# Mutating a minibinder against *Aeropyrum pernix* phosphoglucose/phosphomannose isomerase

The target is this bifunctional enzyme's SIS domain: LEGALEGVEEIYYCGMGGSGAAGDYIEALLSIYAPQGPEFRVVKDFRPPRPPRHRGYGLVLASYSGNTLETVECGSLLSPAAGRVVAVTSGGRLLEMAKERGWLVARLPGGILPRVSFPWMLAASTAMLSGALGVDLEA

Starting binder: QEVYLSEKEMIKVLKKLFKDKKKMRKVVKKASKKLGITVKKTKKPLKFKDVLFPNIGDDKEFKEYLKLFNEVILNNN

Structure prediction before any mutation:
């Protein structure tokens, strides 16, 4: 996962509920740790409020079950123009899409409650952005 | 193209991220404002393990979980 989103100037993060809350924390992390780093847009809906202005952005699709309708739809809408796509999930439709489309998957353990996945969502996103955040994940 | 994220790796990442307590206090404040939760310091010491595997039953309890998670961050655990 380390460096999976390095080099992009803009990131869209699609997630609902606890996955959306994790997005709010990541947005705050970037604003404090990397104020000159990528723009980070949390989408808690079927689509962003404004269409992306540029191609090549990073796209993070966060759903523990992988079946969250808003997240799946947002992924379908935004992935064609994305330069990097990562799914953070334990399974479901999102995992199927990732296998079909060749996306990177941060695979979460099954058998936990979806709302308890918050720390995993945060850790996966931190790892993907470790360079921008200045976090050394070696050992 | 799958990278599995284990419990040990999740804890390792979060511990490294939270080492800078001054910045993390700013992060918690900013995220809590957006989510509409209150940031409070607790007198009871908490560790990461106490809040990473909570016994949560419904969505109302998720906001309480976030308050505990913030308290661990703010209390240097």
């Amino acid at each position: 996962l380390e460096g999976a989103l390095e080099g992009v100037e803009e990131i869209y993060y699609c997630g609902m509920g606890g996955s959306g809350a994790a997005g709010d924390y990541i947005e705050a992390l970037l604003s404090i740790y990397a104020p000159q780093g990528p723009e980070f847009r949390v989408v808690k809906d079927f689509r962003p409020p404004r269409p992306p202005r540029h191609r090549g952005y990073g796209l993070v699709l966060a759903s523990y079950s992988g079946n969250t309708l808003e997240t799946v739809e947002c992924g379908s809408l935004l992935s064609p123009a994305a330069g990097r796509v990562v799914a953070v999930t334990s399974g479901g439709r999102l995992l199927e899409m990732a296998k079909e489309r060749g996306w990177l998957v941060a695979r979460l353990p099954g058998g936990i409650l979806p709302r308890v996945s918050f720390p995993w969502m945060l850790a996966a996103s931190t790892a993907m952005l470790s360079g921008a955040l200045g976090v050394d994940l070696e050992a | 193209q799958e990278v599995y994220l284990s419990e040990k790796e999740m804890i390792k990442v979060l511990k490294k991220l939270f080492k800078d307590k001054k910045k993390m206090r700013k992060v918690v404040k900013k995220a809590s404002k957006k989510l509409g939760i209150t940031v409070k310091k607790t007198k009871k010491p908490l560790k990461f393990k106490d809040v990473l595997f909570p016994n949560i039953g419904d969505d109302k309890e998720f906001k309480e979980y976030l308050k505990l998670f913030n308290e661990v961050i703010l209390n240097n655990n």

All structures and binding outcomes here are computed predictions, not laboratory measurements.

## Round 1: Leu14Lys, Leu17Glu, Lys23Arg

Q: What follows from adding charges to binder helix 1 and swapping one in helix 2?

A: Predicted binding is greatly reduced, and no reliable pose emerges. Originally, binder Leu14 meets target Pro119, Leu122 and Ala123, while binder Leu17 meets target Leu29 and Thr126. Charges probably suit this largely nonpolar surface poorly, though Lys23Arg, beside target Ile32 and Tyr33, may contribute.

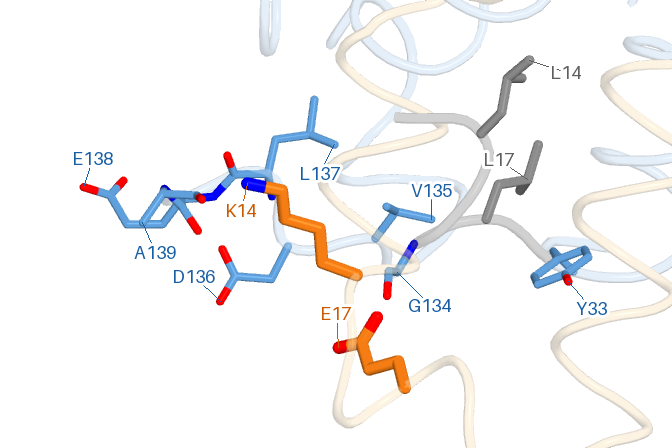
Leu14Lys and Leu17Glu overlaid on the earlier pose near target Tyr33 and Leu137, with old side chains gray, new ones orange and target residues blue. In every panel, a dashed line is a polar contact in that particular model; the discussion ignores those that don't recur across predictions.

## Round 2: Glu2Ile, Phe53His, Asn70Ser

Q: How do two loop mutations and a shorter helix 3 residue fare?

A: Predicted binding is essentially unchanged. Binder Ile2 trades a salt bridge with target Arg107 for packing, and binder position 53 loses target Trp120. Binder Ser70 keeps the hydrogen bond to target Tyr25. The lost interactions appear dispensable or compensated here.

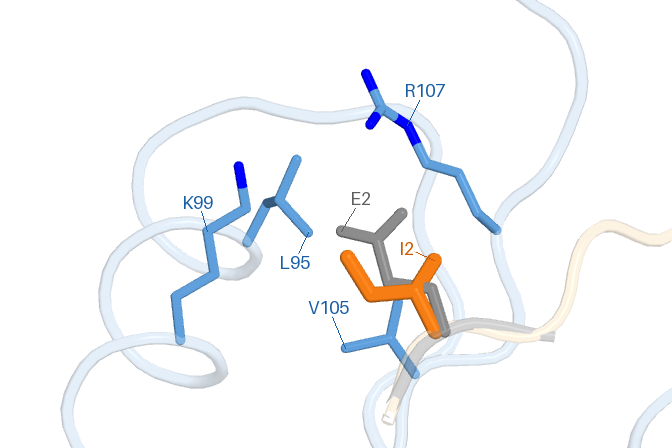
Glu2Ile with target Val105 and Arg107.

## Round 3: Tyr4Phe, Ala31Phe

Q: What do phenylalanines in the binder's opening loop and helix 2 do?

A: They improve predicted binding, and both enter the parent sequence. Binder Phe4 lies against target Arg107, as tyrosine did. Binder Phe31 reaches target Asp24 as well as Tyr25, while binder Leu35 loses both. Better coverage of target Tyr25, which binder Met24 and Val27 now join, may help.

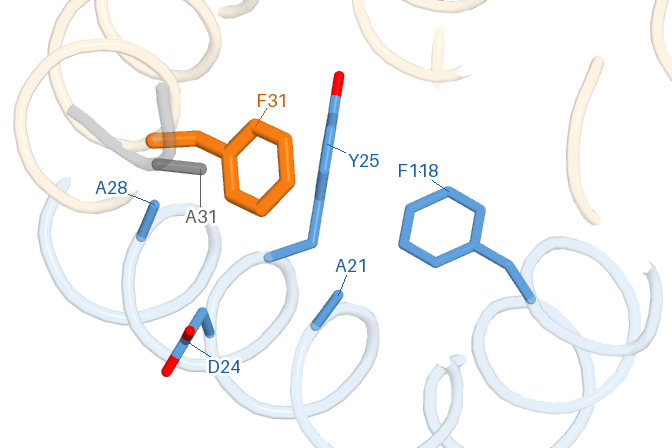
Ala31Phe with target Asp24 and Tyr25.

## Round 4: Phe31Leu, Ile73Leu

Q: How do leucines in binder helices 2 and 3 compare?

A: Predicted binding is reduced. Binder Leu31 keeps target Asp24 and Tyr25 and adds Ala28, while binder position 73 still only grazes target Tyr25. These contacts do not explain the decline.

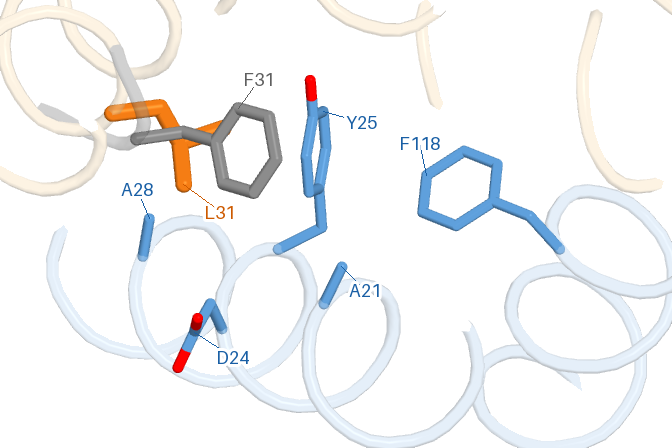
Phe31Leu with target Asp24, Tyr25 and Ala28.

## Round 5: Val13Thr, Asp59Ser

Q: What comes of hydroxyl groups in binder helices 1 and 3?

A: The pair leaves predicted binding about the same. Binder Thr13, shaped like valine, retains target Ala123, Thr126 and Leu137. Binder position 59 gives up its salt bridge to target Arg115, suggesting that this pairing matters little.

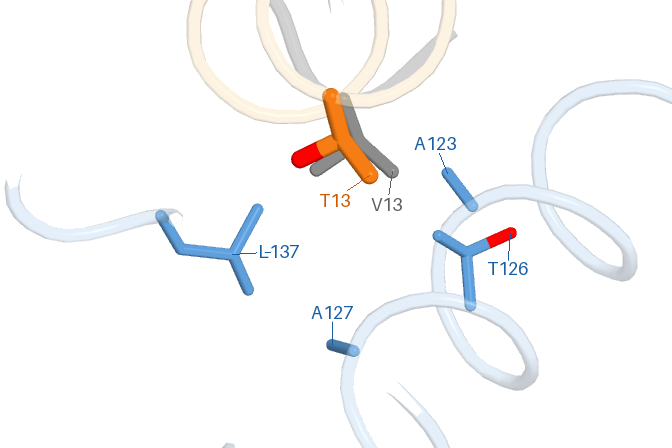
Val13Thr with target Ala123, Thr126 and Leu137.

## Round 6: Leu5Lys, Phe62Ile, Leu66Phe

Q: What if the opening loop gains a charge and helix 3 moves a ring?

A: Predicted binding holds roughly steady. Binder position 5 loses its backbone hydrogen bond to target Arg107 and its packing around target Trp120. Binder Ile62 lets go of target Ala21 and Phe118, but binder Phe66 touches both, so one ring may substitute for the other.

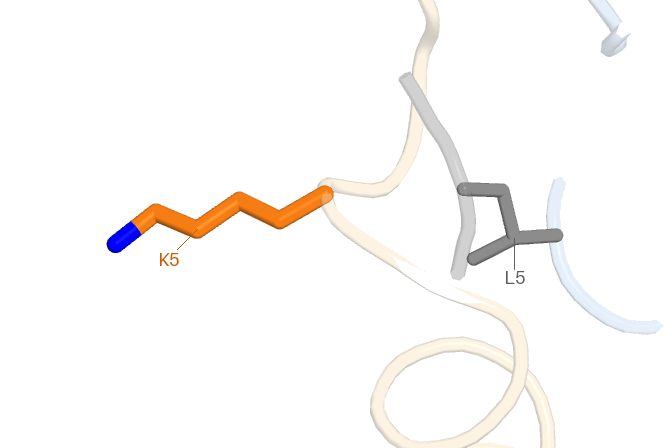
Leu5Lys, with the old binder overlaid on the new pose and no target residue near enough to draw.

## Round 7: Leu17Val, Phe31Thr

Q: How does the binder respond to smaller, branched residues in helices 1 and 2?

A: Predicted binding is improved, and the parent sequence takes both mutations. Binder Val17 loses target Val135 but keeps Leu29, Thr126 and a backbone hydrogen bond to target Tyr33. Binder Thr31 retains only target Tyr25. Nearby, binder Val13 gains target Ala127 and binder Phe18 gains target Leu29, so less bulk may let neighbours settle.

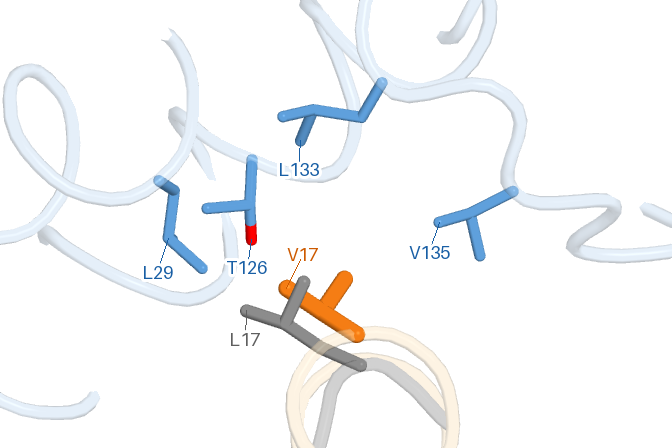
Leu17Val with target Leu29, Thr126 and Val135.

## Round 8: Glu2Ile, Thr31Ala

Q: What happens with nonpolar replacements in the opening loop and helix 2?

A: Predicted binding is reduced. Binder Ile2 again forfeits the salt bridge to target Arg107, while binder Ala31 still touches target Tyr25. Since Glu2Ile was tolerated in round 2, suspicion falls on alanine, which may fit that ring less snugly than threonine.

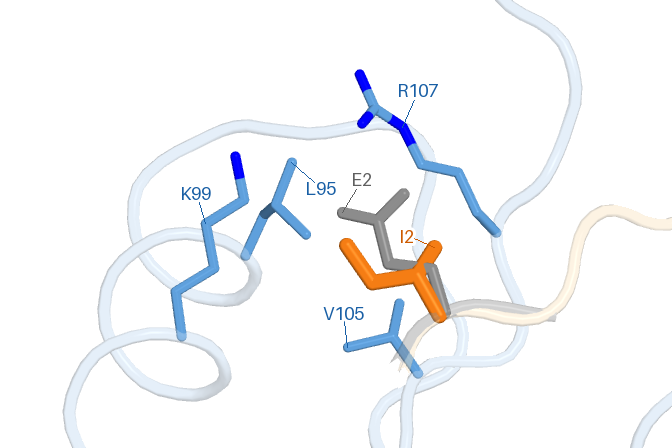
Glu2Ile beside target Val105 and Arg107.

## Round 9: Asn70Ser, Asn77Ile

Q: What does replacing two asparagines near the binder's C-terminus do?

A: It sharply reduces predicted binding. Binder Ser70 still hydrogen-bonds to target Tyr25, and binder position 77 has no lasting contact before or after. Asn70Ser was also tolerated in round 2, leaving this large drop unexplained.

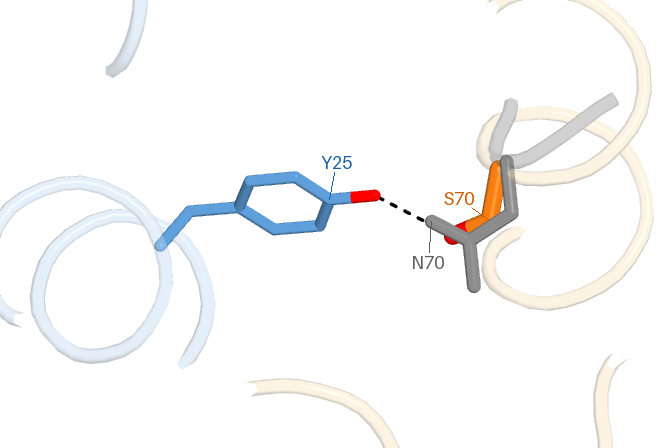
Asn70Ser with target Tyr25.

## Round 10: Phe4Glu, Val13Leu

Q: How do an acidic opening loop and a larger helix 1 residue fare?

A: Predicted binding is reduced. Binder Glu4 rests against target Arg107 without forming a salt bridge, and binder Leu13 keeps valine's target partners, Ala123, Ala127 and Leu137. Losing the ring or crowding the small alanines could be responsible.

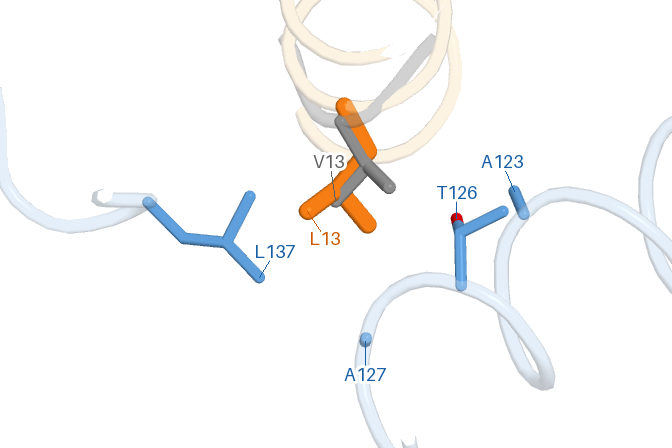
Val13Leu with target Ala123, Ala127 and Leu137.

## Round 11: Val3Ile, Ile56Lys

Q: What results from lengthening two binder loop side chains?

A: The result is reduced predicted binding. Binder Ile3 preserves backbone hydrogen bonds to target Val105 and Arg107 and adds target Leu1 and Leu104. Binder position 56 loses its faint contact with target Arg115, possibly through repulsion between like charges.

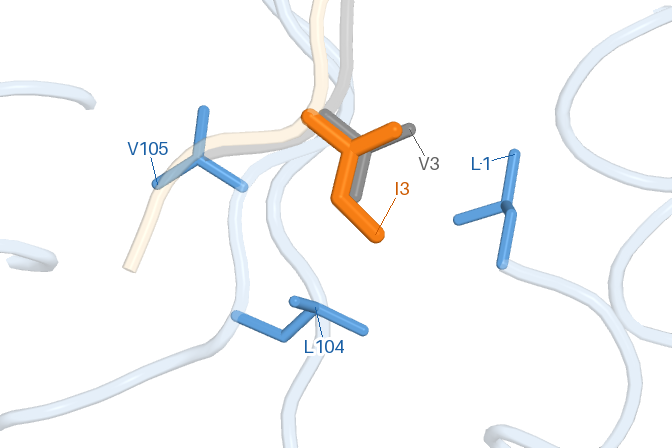
Val3Ile with target Leu1, Leu104 and Val105.

## Round 12: Thr31Ser, Phe62His

Q: What effect do more polar residues in helices 2 and 3 have?

A: Predicted binding is reduced substantially. Binder Ser31 still meets target Tyr25, but binder His62 keeps only target Gly18, losing Ala21 and Phe118. Unlike in round 6, no new ring covers that nonpolar patch, which may explain the difference, though serine could share the blame.

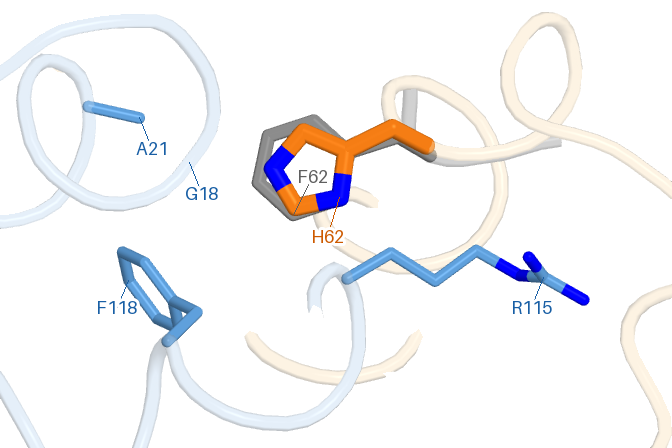
Phe62His with target Gly18, Ala21 and Phe118.

## Round 13: Asp20Gln, Asp59Lys

Q: What follows from removing acids from a binder loop and helix 3?

A: Predicted binding is reduced. Binder position 20 loses a marginal contact with target Tyr33, and binder position 59 has no persistent partner either way. The contacts offer little explanation, although the added positive charge might be unfavorable.

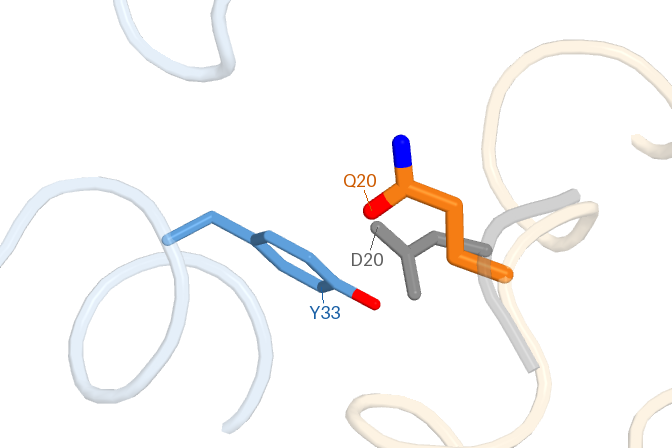
Asp20Gln with target Tyr33.

## Round 14: Leu14Lys, Val17Ser

Q: How does helix 1 respond to a charge and a hydroxyl?

A: Predicted binding is greatly reduced. Binder Lys14 hydrogen-bonds to the backbone of target Pro119 but abandons target Leu122 and Ala123. Binder Ser17 loses target Leu29 and merely brushes Thr126 and Tyr33. As in round 1, polar groups seem poor substitutes for nonpolar packing here.

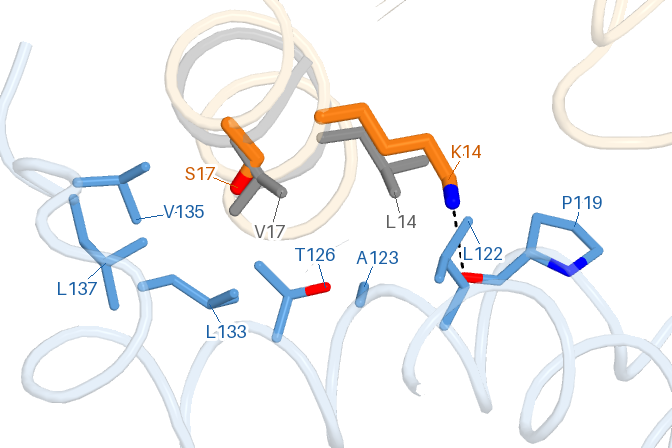
Leu14Lys and Val17Ser with target Pro119, Leu122, Ala123 and Thr126.

## Round 15: Val51Ile, Asn55Ala, Asn70Ser

Q: What about mutating the loop before helix 3 together with the helix itself?

A: This combination reduces predicted binding. Binder position 51 loses a slight contact with target Pro119, binder position 55 remains unengaged, and binder Ser70 still bonds to target Tyr25. Elsewhere, binder Val13 loses target Ala127, but no clear cause emerges.

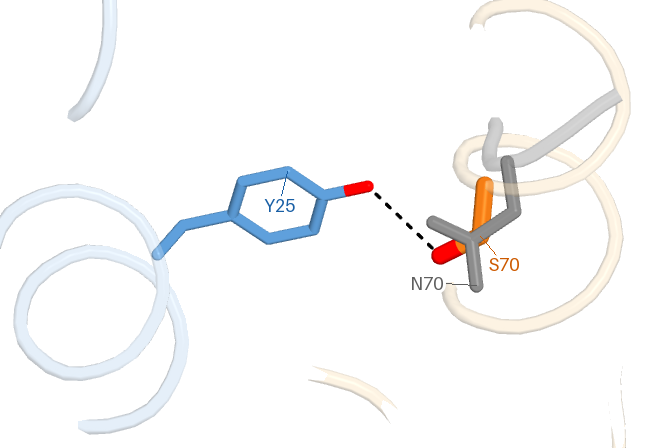
Asn70Ser beside target Tyr25.

## Round 16: Glu2Gly, Leu35Asn, Leu52Met

Q: How do two loop mutations and a polar helix 2 residue fare?

A: Predicted binding is improved, and all three join the parent sequence. Binder Met52 keeps target Pro119 and adds both packing and a backbone hydrogen bond with target Trp120. Flexible methionine may fit that ring well enough to offset the losses: binder Gly2 releases target Val105 and Arg107, and binder Asn35 releases target Ala21 and Tyr25.

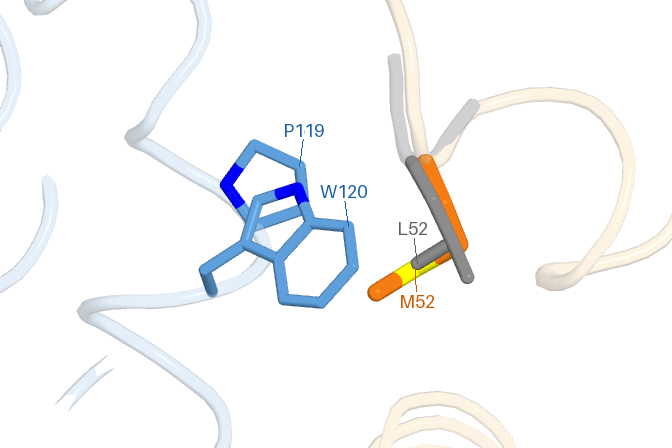
Leu52Met with target Pro119 and Trp120.

## Round 17: Gln1His, Asn35Leu, Asn75Lys

Q: What happens when leucine returns to helix 2 alongside mutations near both ends?

A: Predicted binding is reduced. Binder His1 settles against target Lys99, binder Leu35 regains target Ala21 and Tyr25, and binder position 75 stays unengaged. Binder Asn70 loses packing with target Tyr25, but the cause of the decline is uncertain.

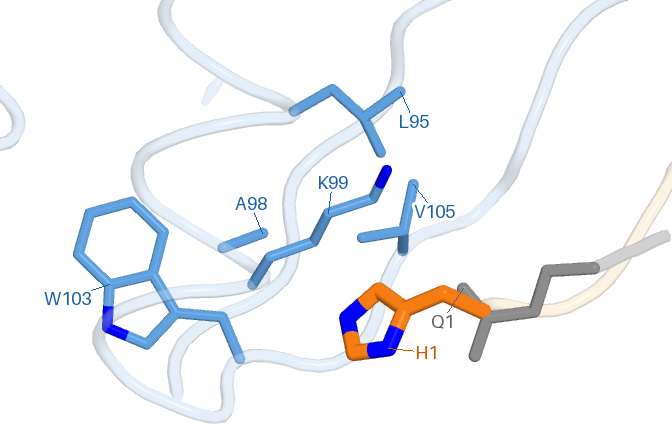
Gln1His, with the old binder overlaid on the new pose, near target Lys99 and Val105.

## The resulting design

The best design comes from round 16 and carries Glu2Gly, Tyr4Phe, Leu17Val, Ala31Thr, Leu35Asn and Leu52Met. Its predicted binding is greatly improved over the start, with a confidently modelled interface.

Final binder: QGVFLSEKEMIKVLKKVFKDKKKMRKVVKKTSKKNGITVKKTKKPLKFKDVMFPNIGDDKEFKEYLKLFNEVILNNN

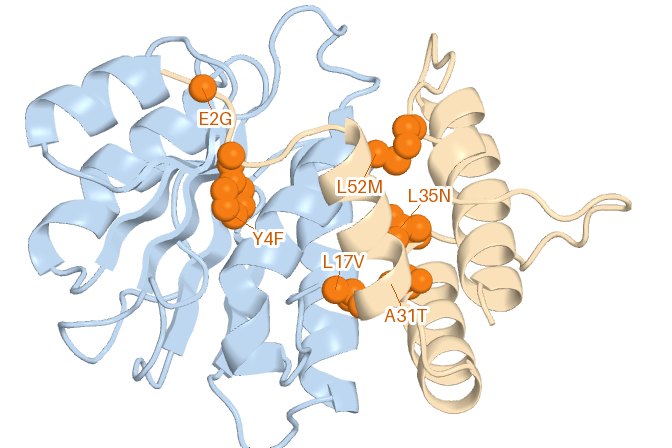
The final complex, with the target pale blue, the binder pale orange and mutated side chains as orange spheres.

## What this target wants

The predictions favor nonpolar coverage of the target's helices, although mutations always came in groups, so individual preferences are inferred. Binder Val13, Leu14 and Val17 supply compact aliphatic groups for target Leu29, Leu122, Ala123 and Ala127. Binder Phe62, Tyr65, Leu66 and Phe69 surround target Phe118 with rings and hydrocarbon, while binder Met10 and Met52 cover target Trp120.

At target Tyr25, the favored design places binder Thr31 and a hydrogen-bonding Asn70. Binder Phe4 lies against target Arg107, and binder Lys34 forms salt bridges with target Asp24 and Glu27. Salt bridges from binder positions 2 and 59 appear optional.

The predictions argue against polar or charged residues at binder positions 14 and 17 together, and against removing the ring at 62 without a replacement nearby. More tentatively, they disfavor shrinking binder Thr31 or adding lysines at the interface's edge.